Our target was an SMI1/KNR4 family protein from Agromyces, with this sequence: MNDEQSRSDGVAWAVLLERPELSTRPAATDAEVIAAEVELATSFPPQLRQLYLHTDGVFDRSGLWHVIWPLGDLLERNSGSAGERGAIAFGDDGTGNPFCVHRDGTVSYWSEIDAEHTFLSPDLTSFWTAWLRDDLPPH

The starting design was a 93-residue minibinder: DEIREILKKYLTPKELEKFEKGEDNGKALRELIRGMERKIARRHKKDNKKAINERRREIRKIAKKYRKKIRGKSPEESEELLLQMIKEMIKVV

Predicted starting complex, target first:
């Protein structure tokens, strides 16, 4: 991933996270992101890394769920079950079924009941744009 | 207060303590759903897994319906909707 893509993702996140219907936690540090990658024994896709460098979690204004989990919760939710999903779970739709980002950057919805992925988006910023617009494909 | 009495029936004491302290409640809906699912498993333990999973799907479908209604509202604005959601879910449990 080159510096131009990282800068573009950072600008996108700054705009996409500035929403009155959301509450965003302070950004994670580089060290915290690296520690999370070490614990999971995997590298974050670049867009996911950039997301956490802009916020350590996003929740709905109601306070009832995290749309994007703080890193601590991400670590908890990806331990013990990571092999089954084959992707990094990073948030959920409020029902407990997680959104996942794959090594190739694609985003899916994981059904915990059916143990399967449904494709949602070709990348994370596109996923977030669609989520904000309530425009995700059926899942 | 009505919500609190209902939550006692579905959440563990640890989960309820976190909710009451006003700590990060970003997991509240998920924890409620898992509590409902635990109760389904207990009440219907003689049913096969497919039947139990169908009830779980019904719970999550109700949650999706109300999540769309609650999205972007304040905690105060969402309180009655949360209660309505819980009452619908109880009918499935």
């Amino acid at each position: 991933m080159n510096d131009e893509q990282s800068r573009s993702d950072g600008v996108a996140w700054a705009v996409l996270l500035e929403r009155p219907e959301l509450s965003t936690r302070p950004a994670a540090t580089d060290a915290e992101v690296i520690a999370a990658e070490v614990e999971l024994a995997t590298s974050f896709p670049p867009q996911l890394r950039q997301l956490y460098l802009h916020t350590d979690g996003v929740f709905d204004r109601s306070g009832l769920w995290h749309v994007i989990w703080p890193l601590g919760d991400l670590l908890e939710r990806n331990s013990g079950s990571a092999g089954e999903r084959g992707a990094i779970a990073f948030g959920d739709d409020g029902t407990g079924n997680p959104f996942c980002v794959h090594r190739d950057g694609t985003v899916s919805y994981w059904s915990e009941i059916d143990a399967e992925h449904t494709f949602l988006s070709p990348d994370l910023t596109s996923f977030w744009t669609a989520w904000l617009r309530d425009d995700l494909p059926p899942h | 207060d009505e919500i609190r009495e209902i939550l006692k029936k579905y959440l563990t004491p640890k989960e309820l303590e976190k909710f009451e302290k006003g700590e990060d409640n970003g997991k509240a809906l998920r924890e409620l759903i898992r509590g409902m699912e635990r109760k389904i498993a207990r009440r219907h333990k003689k049913d096969n897994k497919k039947a139990i999973n169908e009830r779980r799907r019904e719970i999550r479908k109700i949650a999706k319906k109300y999540r769309k209604k609650i999205r972007g509202k304040s905690p105060e604005e969402s309180e009655e909707l949360l209660l309505q959601m819980i009452k619908e879910m109880i009918k499935v449990v």

The site lay mostly on target loops. One, R61 to H66, offered exposed backbone and the hydrophobic side chains of L64 and W65. Another ran from D93 to N97, and a third placed I113 between the acidic E112 and D114. The binder met them mainly with its third and fourth helices and the adjoining loops.

All structures and binding changes here were computed, with nothing measured at the bench. Each mutant was built on and compared with the best design so far, which I'll call the parent.

## Mutant 1

If tested, A28K, R57Q, R60M and K64R together were expected to come out far behind the parent. In the parent's fourth helix, R57 and R60 formed salt bridges with target D114 and E112, which neutral glutamine and methionine cannot do. That may have mattered, but the mutant could not be placed reliably on the target, leaving its contacts unknown.

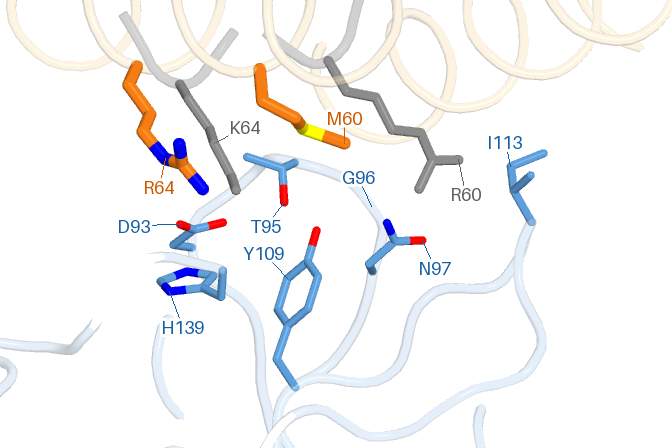
R60M and K64R near target T95, N97 and Y109, with old side chains gray, new ones orange and target residues blue. Dashes in these pictures mark polar contacts in a single prediction; some don't hold up in repeat predictions, and the text doesn't count them.

## Mutant 2

Against the target, R30K with R57L made for a worse predicted binder. In the third helix, lysine kept a positive charge near target R77 but no longer packed against it. Leucine still touched target I113 but gave up the salt bridge to D114. Either loss could have contributed.

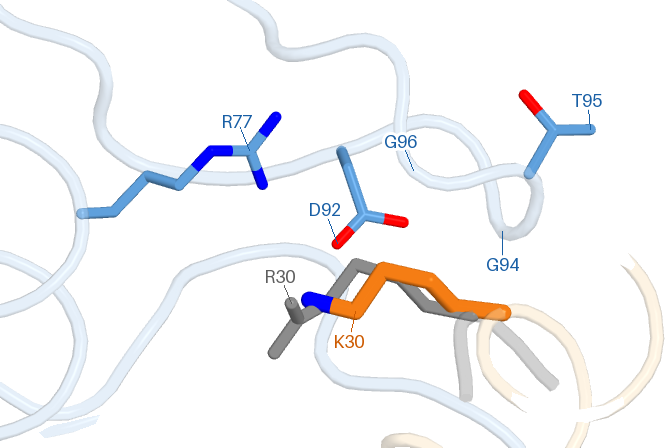
R30K beside target R77 and G96.

## Mutant 3

The combination of N53W, R56Y, R67K and G72T was classified by prediction as strongly affinity-reducing. In the parent, N53 and R56 rested on target I113, R67 lay against target W65 and D93, and the G72 backbone hydrogen-bonded to target D60 and R61. No trustworthy arrangement emerged for the mutant, so I can't say which contacts gave way.

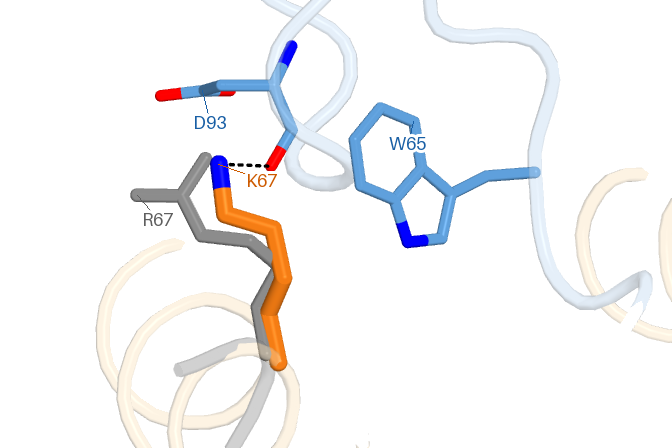
R67K beside target W65 and D93.

## Mutant 4

As modelled, I33W, N53V, I70T and L82F rendered the binder far less sticky toward the target. Tryptophan and threonine added hydrogen bonds to target G94 and W65, and phenylalanine still met target L64. However, valine let go of target I113, and binder G26 and A28 lost backbone bonds to target H66 and L64. Those losses perhaps outweighed the additions.

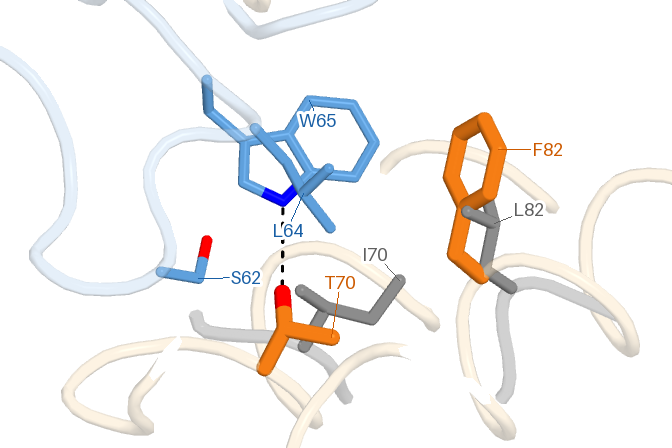
I70T and L82F around target S62, L64 and W65.

## Mutant 5

Here was the takeaway for I33Y with R56K: predicted binding held about steady. From the third helix, tyrosine kept the packing on target T95 and hydrogen-bonded to the G94 backbone, while lysine stayed on target I113. Binder R60 gained a bond to the target T95 backbone but lost its salt bridge to E112. Gains and losses may have cancelled, and the starting design remained the parent.

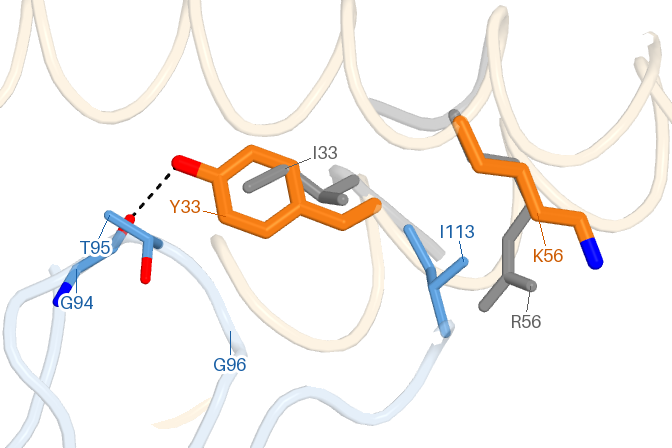
I33Y and R56K with target G94, T95 and I113.

## Mutant 6

Put to the test, L29F, R56T, R57K and R60S would be expected to trail the parent. The first three preserved their contacts, and phenylalanine added packing on target L64. Serine, though, only grazed target T95, where arginine had also reached N97 and E112. The short side chain at binder position 60 seemed the likeliest cause.

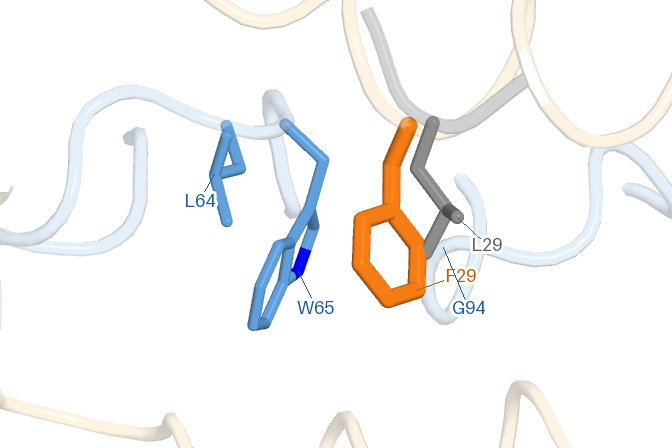
L29F among target L64, W65 and G94.

## Mutant 7

R30Y with R60K made for a better predicted binder against this target. Tyrosine removed a positive charge from beside target R77, kept the packing on R77 and G96, and extended it to W69 and D92. Lysine lacked the old salt bridge to target E112, but hydrogen-bonded to N97 and the T95 backbone and leaned on I113.

Binder E31 also paired with target R77, so easing the repulsion there was a plausible explanation, though neither substitution was tried alone. Both were carried forward into the new parent.

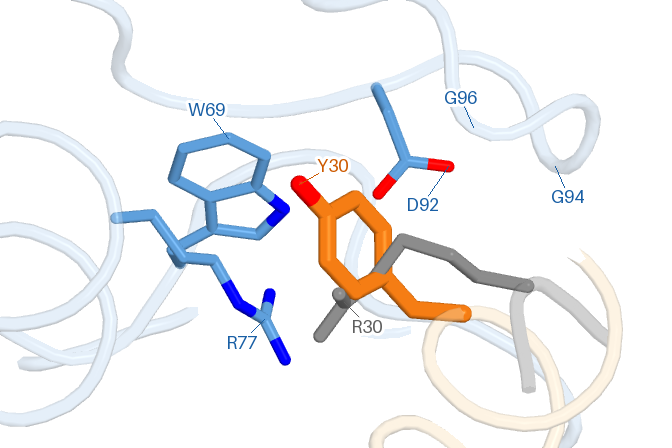
R30Y among target W69, R77, D92 and G96.

## Mutant 8

For N25Q, R57Y, S78P and L82V, the computed classification was affinity-reducing. Tyrosine replaced the salt bridge to target D114 with a hydrogen bond, and the shorter valine scarcely reached target L64. Binder positions 25 and 78 remained marginal contacts, although proline may have strained the fifth helix.

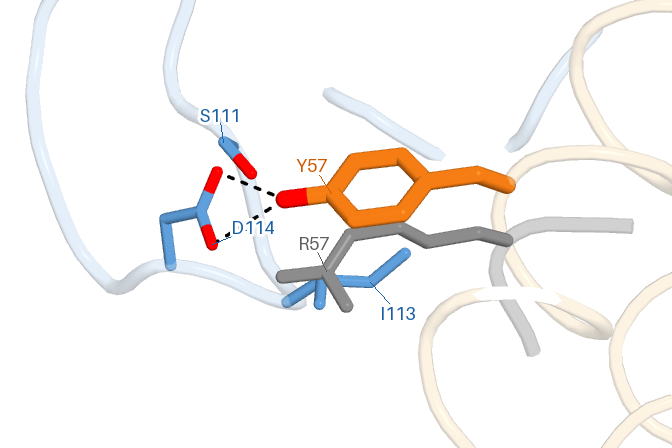
R57Y near target S111, I113 and D114.

## Mutant 9

In the prediction, D1S, D24G, I70M and S74T rendered the binder stickier toward the target. Binder D24 had hydrogen-bonded to target H66; now G24 and its neighbor N25 paired backbone to backbone with target G63, and binder A28 recovered its bond to target L64. Glycine's flexibility may have let the loop settle.

At the end of the fourth helix, methionine reached target W65 as well as L64. Binder positions 1 and 74 made little or no contact, and Y30 gave up its packing on target W69, D92 and G96. Credit could not be divided, and all four substitutions passed into the new parent.

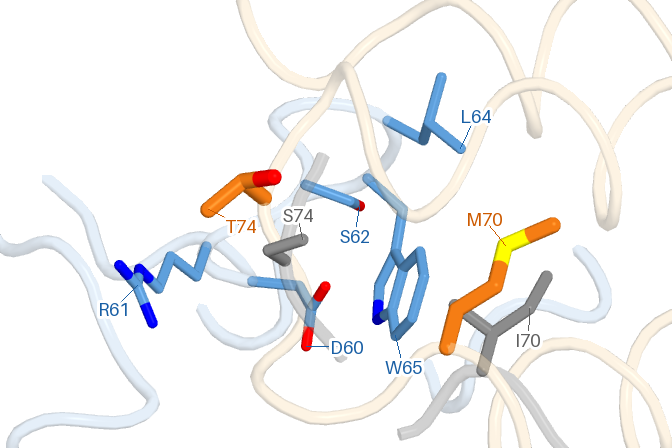
I70M and S74T along target R61, S62, L64 and W65.

## Mutant 10

The takeaway for K27R, R56F, R67W and K73E was that predicted binding deteriorated. Arginine added a salt bridge to target E76 but approached the like-charged R77. Tryptophan reached target W131, while binder M70 came off target W65, possibly through crowding. Binder positions 56 and 73 kept their contacts.

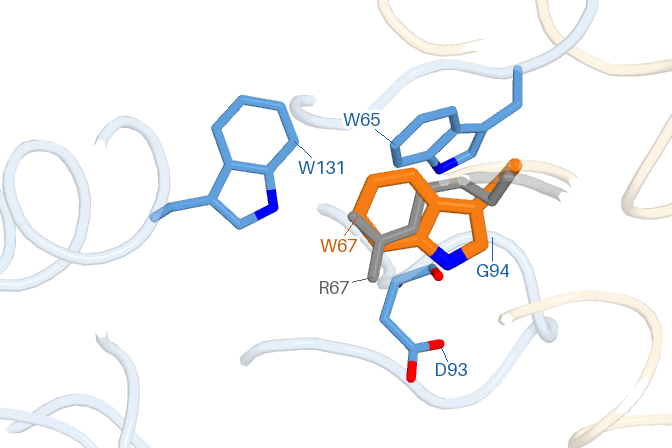
R67W among target W65, D93 and W131.

## Mutant 11

In a test, N25D, R57V, M70Y and G72Y would be predicted to finish well behind the parent. Binder Y70 still covered target L64 and W65, but Y72 exchanged glycine's backbone bonds to target D60 and R61 for packing on E21. Binder G24 and D25 were no longer paired with target G63, and valine lost the bridge to target D114. Aromatic packing apparently could not replace that polar network.

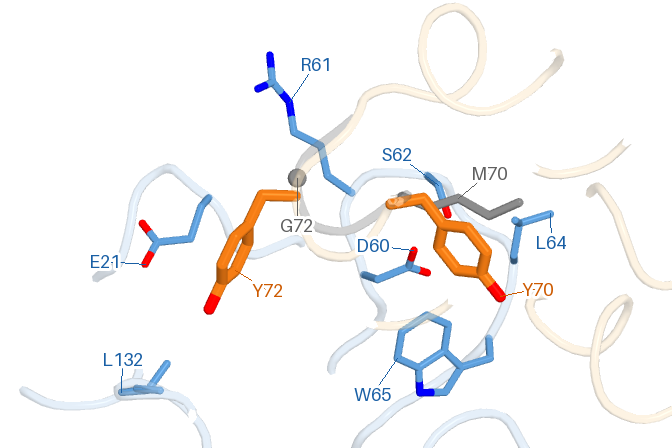
M70Y and G72Y with target E21, D60, R61, L64 and W65.

## Mutant 12

Against the target, Y30F with E37Q made for a far worse binder in the calculation. Phenylalanine touched target W69, D92 and G96 in addition to R77, and glutamine removed a negative charge near target E112. Both looked helpful locally. Yet binder G24, G26 and A28 lost backbone bonds to target G63, H66 and L64, suggesting that changes in the third helix had disturbed the loop before it.

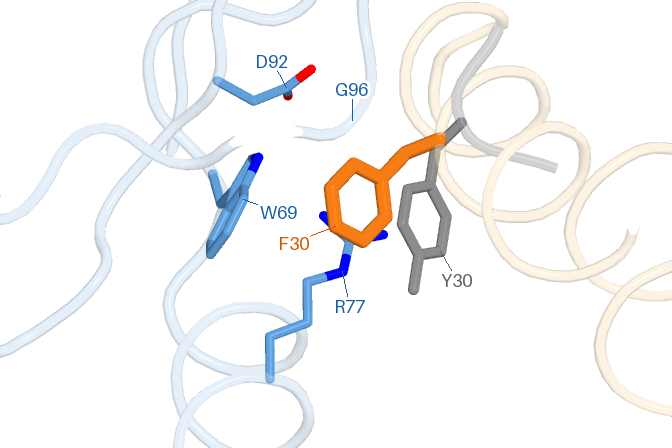
Y30F among target W69, R77, D92 and G96.

## Mutant 13

The mutant was Y30H with K60R, and its predicted class was affinity-reducing. Histidine stayed against target R77. Arginine retained the salt bridge that this parent's lysine made to target E112, but no longer packed on N97 or I113. Binder M70 also slipped off target W65, so thinner packing may have been responsible.

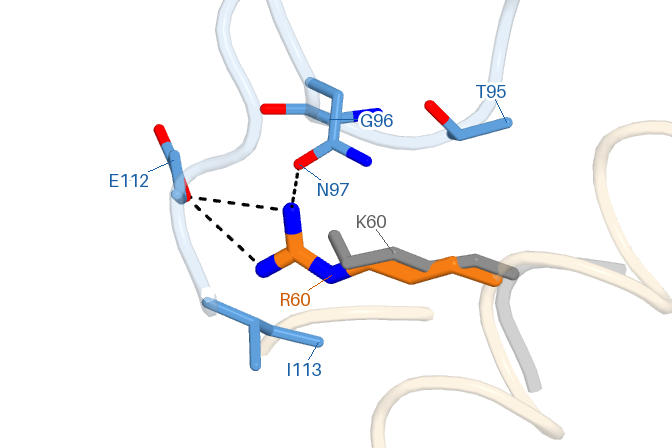
K60R near target T95, N97, E112 and I113.

## Mutant 14

L29A, K64R, K68R and M70G left the modelled binder less sticky toward the target. Alanine lost contact with target G94 and the backbone bond to L64, and glycine gave up methionine's packing on target L64 and W65. Binder R64 kept the salt bridge to target D93, and position 68 had hardly been engaged, which pointed toward the loss of hydrophobic bulk.

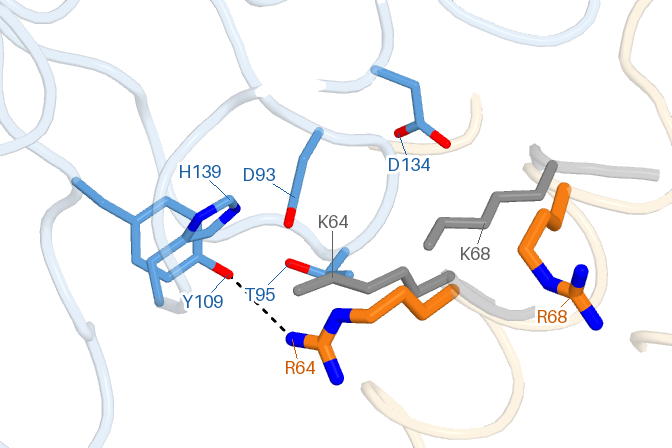
K64R and K68R near target D93, Y109 and D134.

## Mutant 15

For Y30F with E37N, the message was that computed binding deteriorated sharply. Phenylalanine again broadened its packing, and asparagine removed the charge near target E112. This time the binder shifted, and its G24, N25 and G26 lost backbone bonds to target G63 and H66. Because both Y30F mutants also replaced binder E37, I couldn't separate the missing hydroxyl from the missing glutamate.

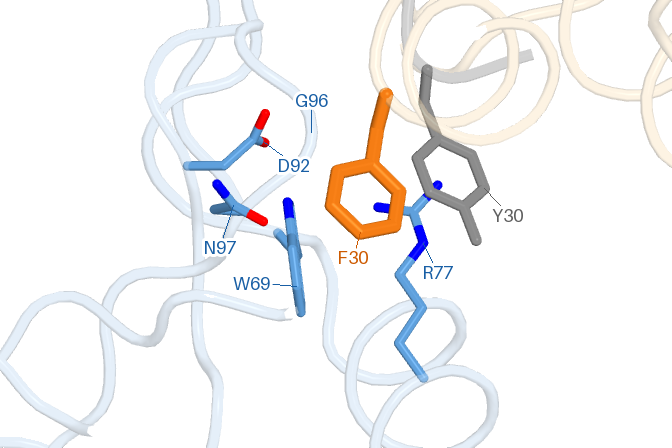
Y30F with target W69, R77, G96 and N97.

## Mutant 16

If tested, G26A, Y30H, Y66K and R67N were expected to fall behind the parent. Alanine touched target H66 but lost glycine's backbone bonds to G63 and H66, and neighboring backbone bonds went too. Perhaps even a methyl group was too much for this loop. Histidine also moved from target R77 to G96, asparagine stopped packing on target D93, and binder position 66 stayed out of contact.

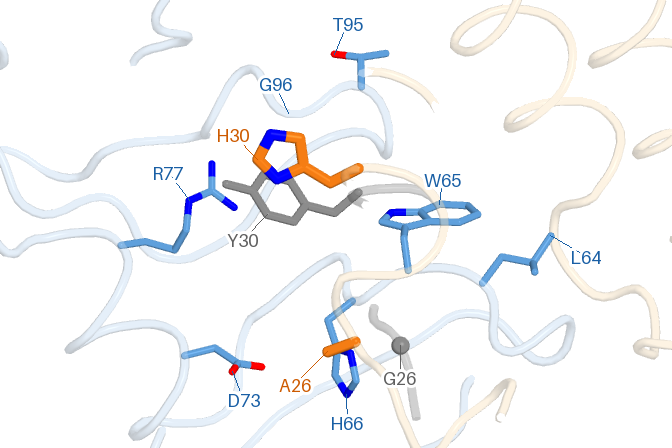
G26A and Y30H near target H66, R77 and G96.

## Mutant 17

R67W with K68N made for a weaker predicted binder against the target. Tryptophan gained target W131 but dropped the hydrogen bond to the D93 backbone, while asparagine lost only a glancing contact with target D134. As in the earlier R67W mutant, binder M70 left target W65, strengthening the suspicion that the large ring crowded it out.

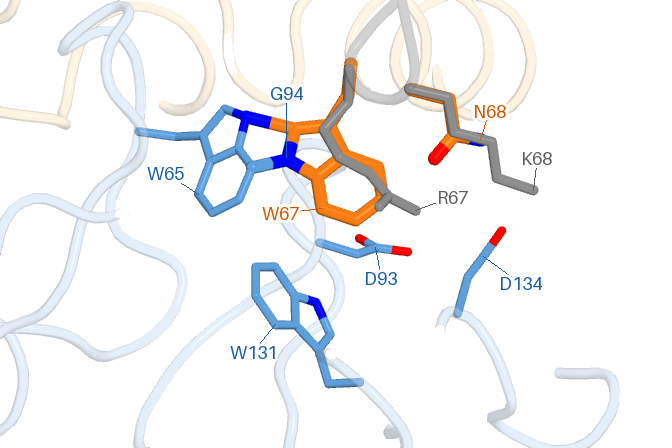
R67W and K68N around target W65, D93, W131 and D134.

## Mutant 18

N53K with R56K fell into the affinity-reducing class by prediction. Both lysines, on the fourth helix, packed against target I113 as their predecessors had. The only contact lost was a distant one, between binder M70 and target W65, so the local contacts did not explain the result.

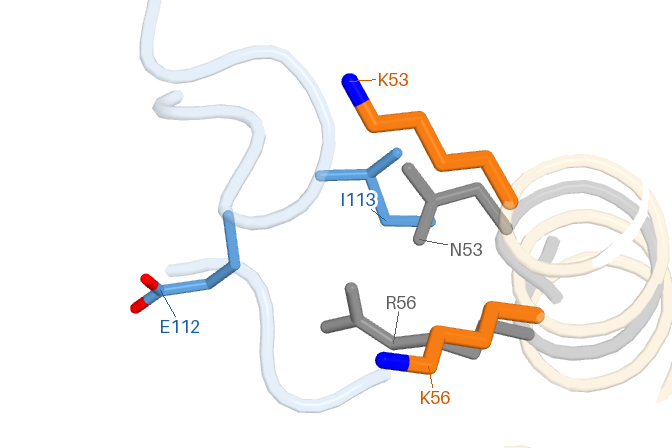
N53K and R56K beside target E112 and I113.

## Mutant 19

Together, G24R, L29H, E37N and K60F were predicted to render the binder much less sticky toward the target. The binder's loop lost its backbone pairing with target G63, and histidine no longer reached target G94. Phenylalanine preserved lysine's packing but could supply neither the hydrogen bond to target T95 nor the salt bridge to E112. Any of these could have contributed.

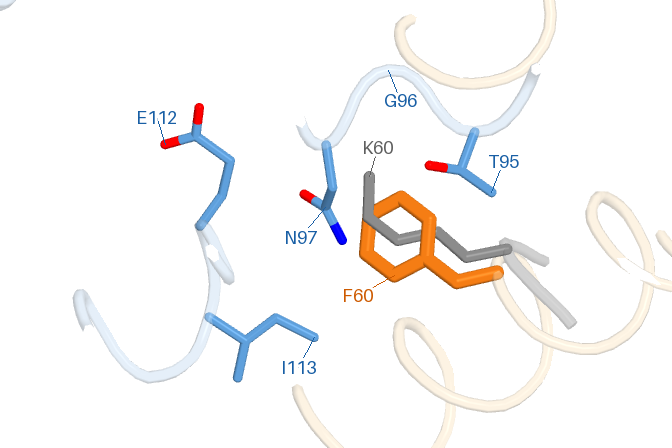
K60F among target T95, N97, E112 and I113.

## The final design

The best design overall was mutant 9, which carried D1S, D24G, R30Y, R60K, I70M and S74T and was predicted to bind far better than the start, with a confidently modelled interface.

Its sequence was: SEIREILKKYLTPKELEKFEKGEGNGKALYELIRGMERKIARRHKKDNKKAINERRREIKKIAKKYRKKMRGKTPEESEELLLQMIKEMIKVV

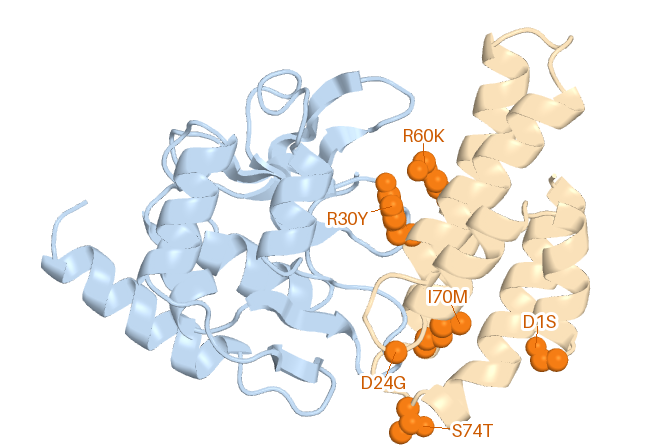
The whole final complex, with the target pale blue, the binder pale orange and side chains that differ from the start as orange spheres.

So what did this target want? Substitutions always came in groups, so these lessons are inferences. The predictions favored backbone pairing with the target's D60 to H66 stretch, through binder residues 24 to 26, 28, 29, 72 and 73, with glycine at 24, 26 and 72. Around target L64 and W65, they favored the binder's hydrophobic L29, M70 and L82, with arginine at 67.

Along the binder's fourth helix, they favored long, positive side chains that could both pack and pair: R57, K60 and K64, facing target D114, E112 and D93, respectively. Beside target R77, they favored an uncharged tyrosine at binder position 30.

The changes to avoid in the binder, by these predictions, were replacing the loop glycines, shrinking 29, 60 or 70, neutralizing 57, and putting tryptophan at 67. Every mutant that replaced binder E37 also fared far worse, despite that residue's like-charged neighbor, target E112. Above all, the predictions favored keeping the loops' backbone bonds over adding aromatic packing.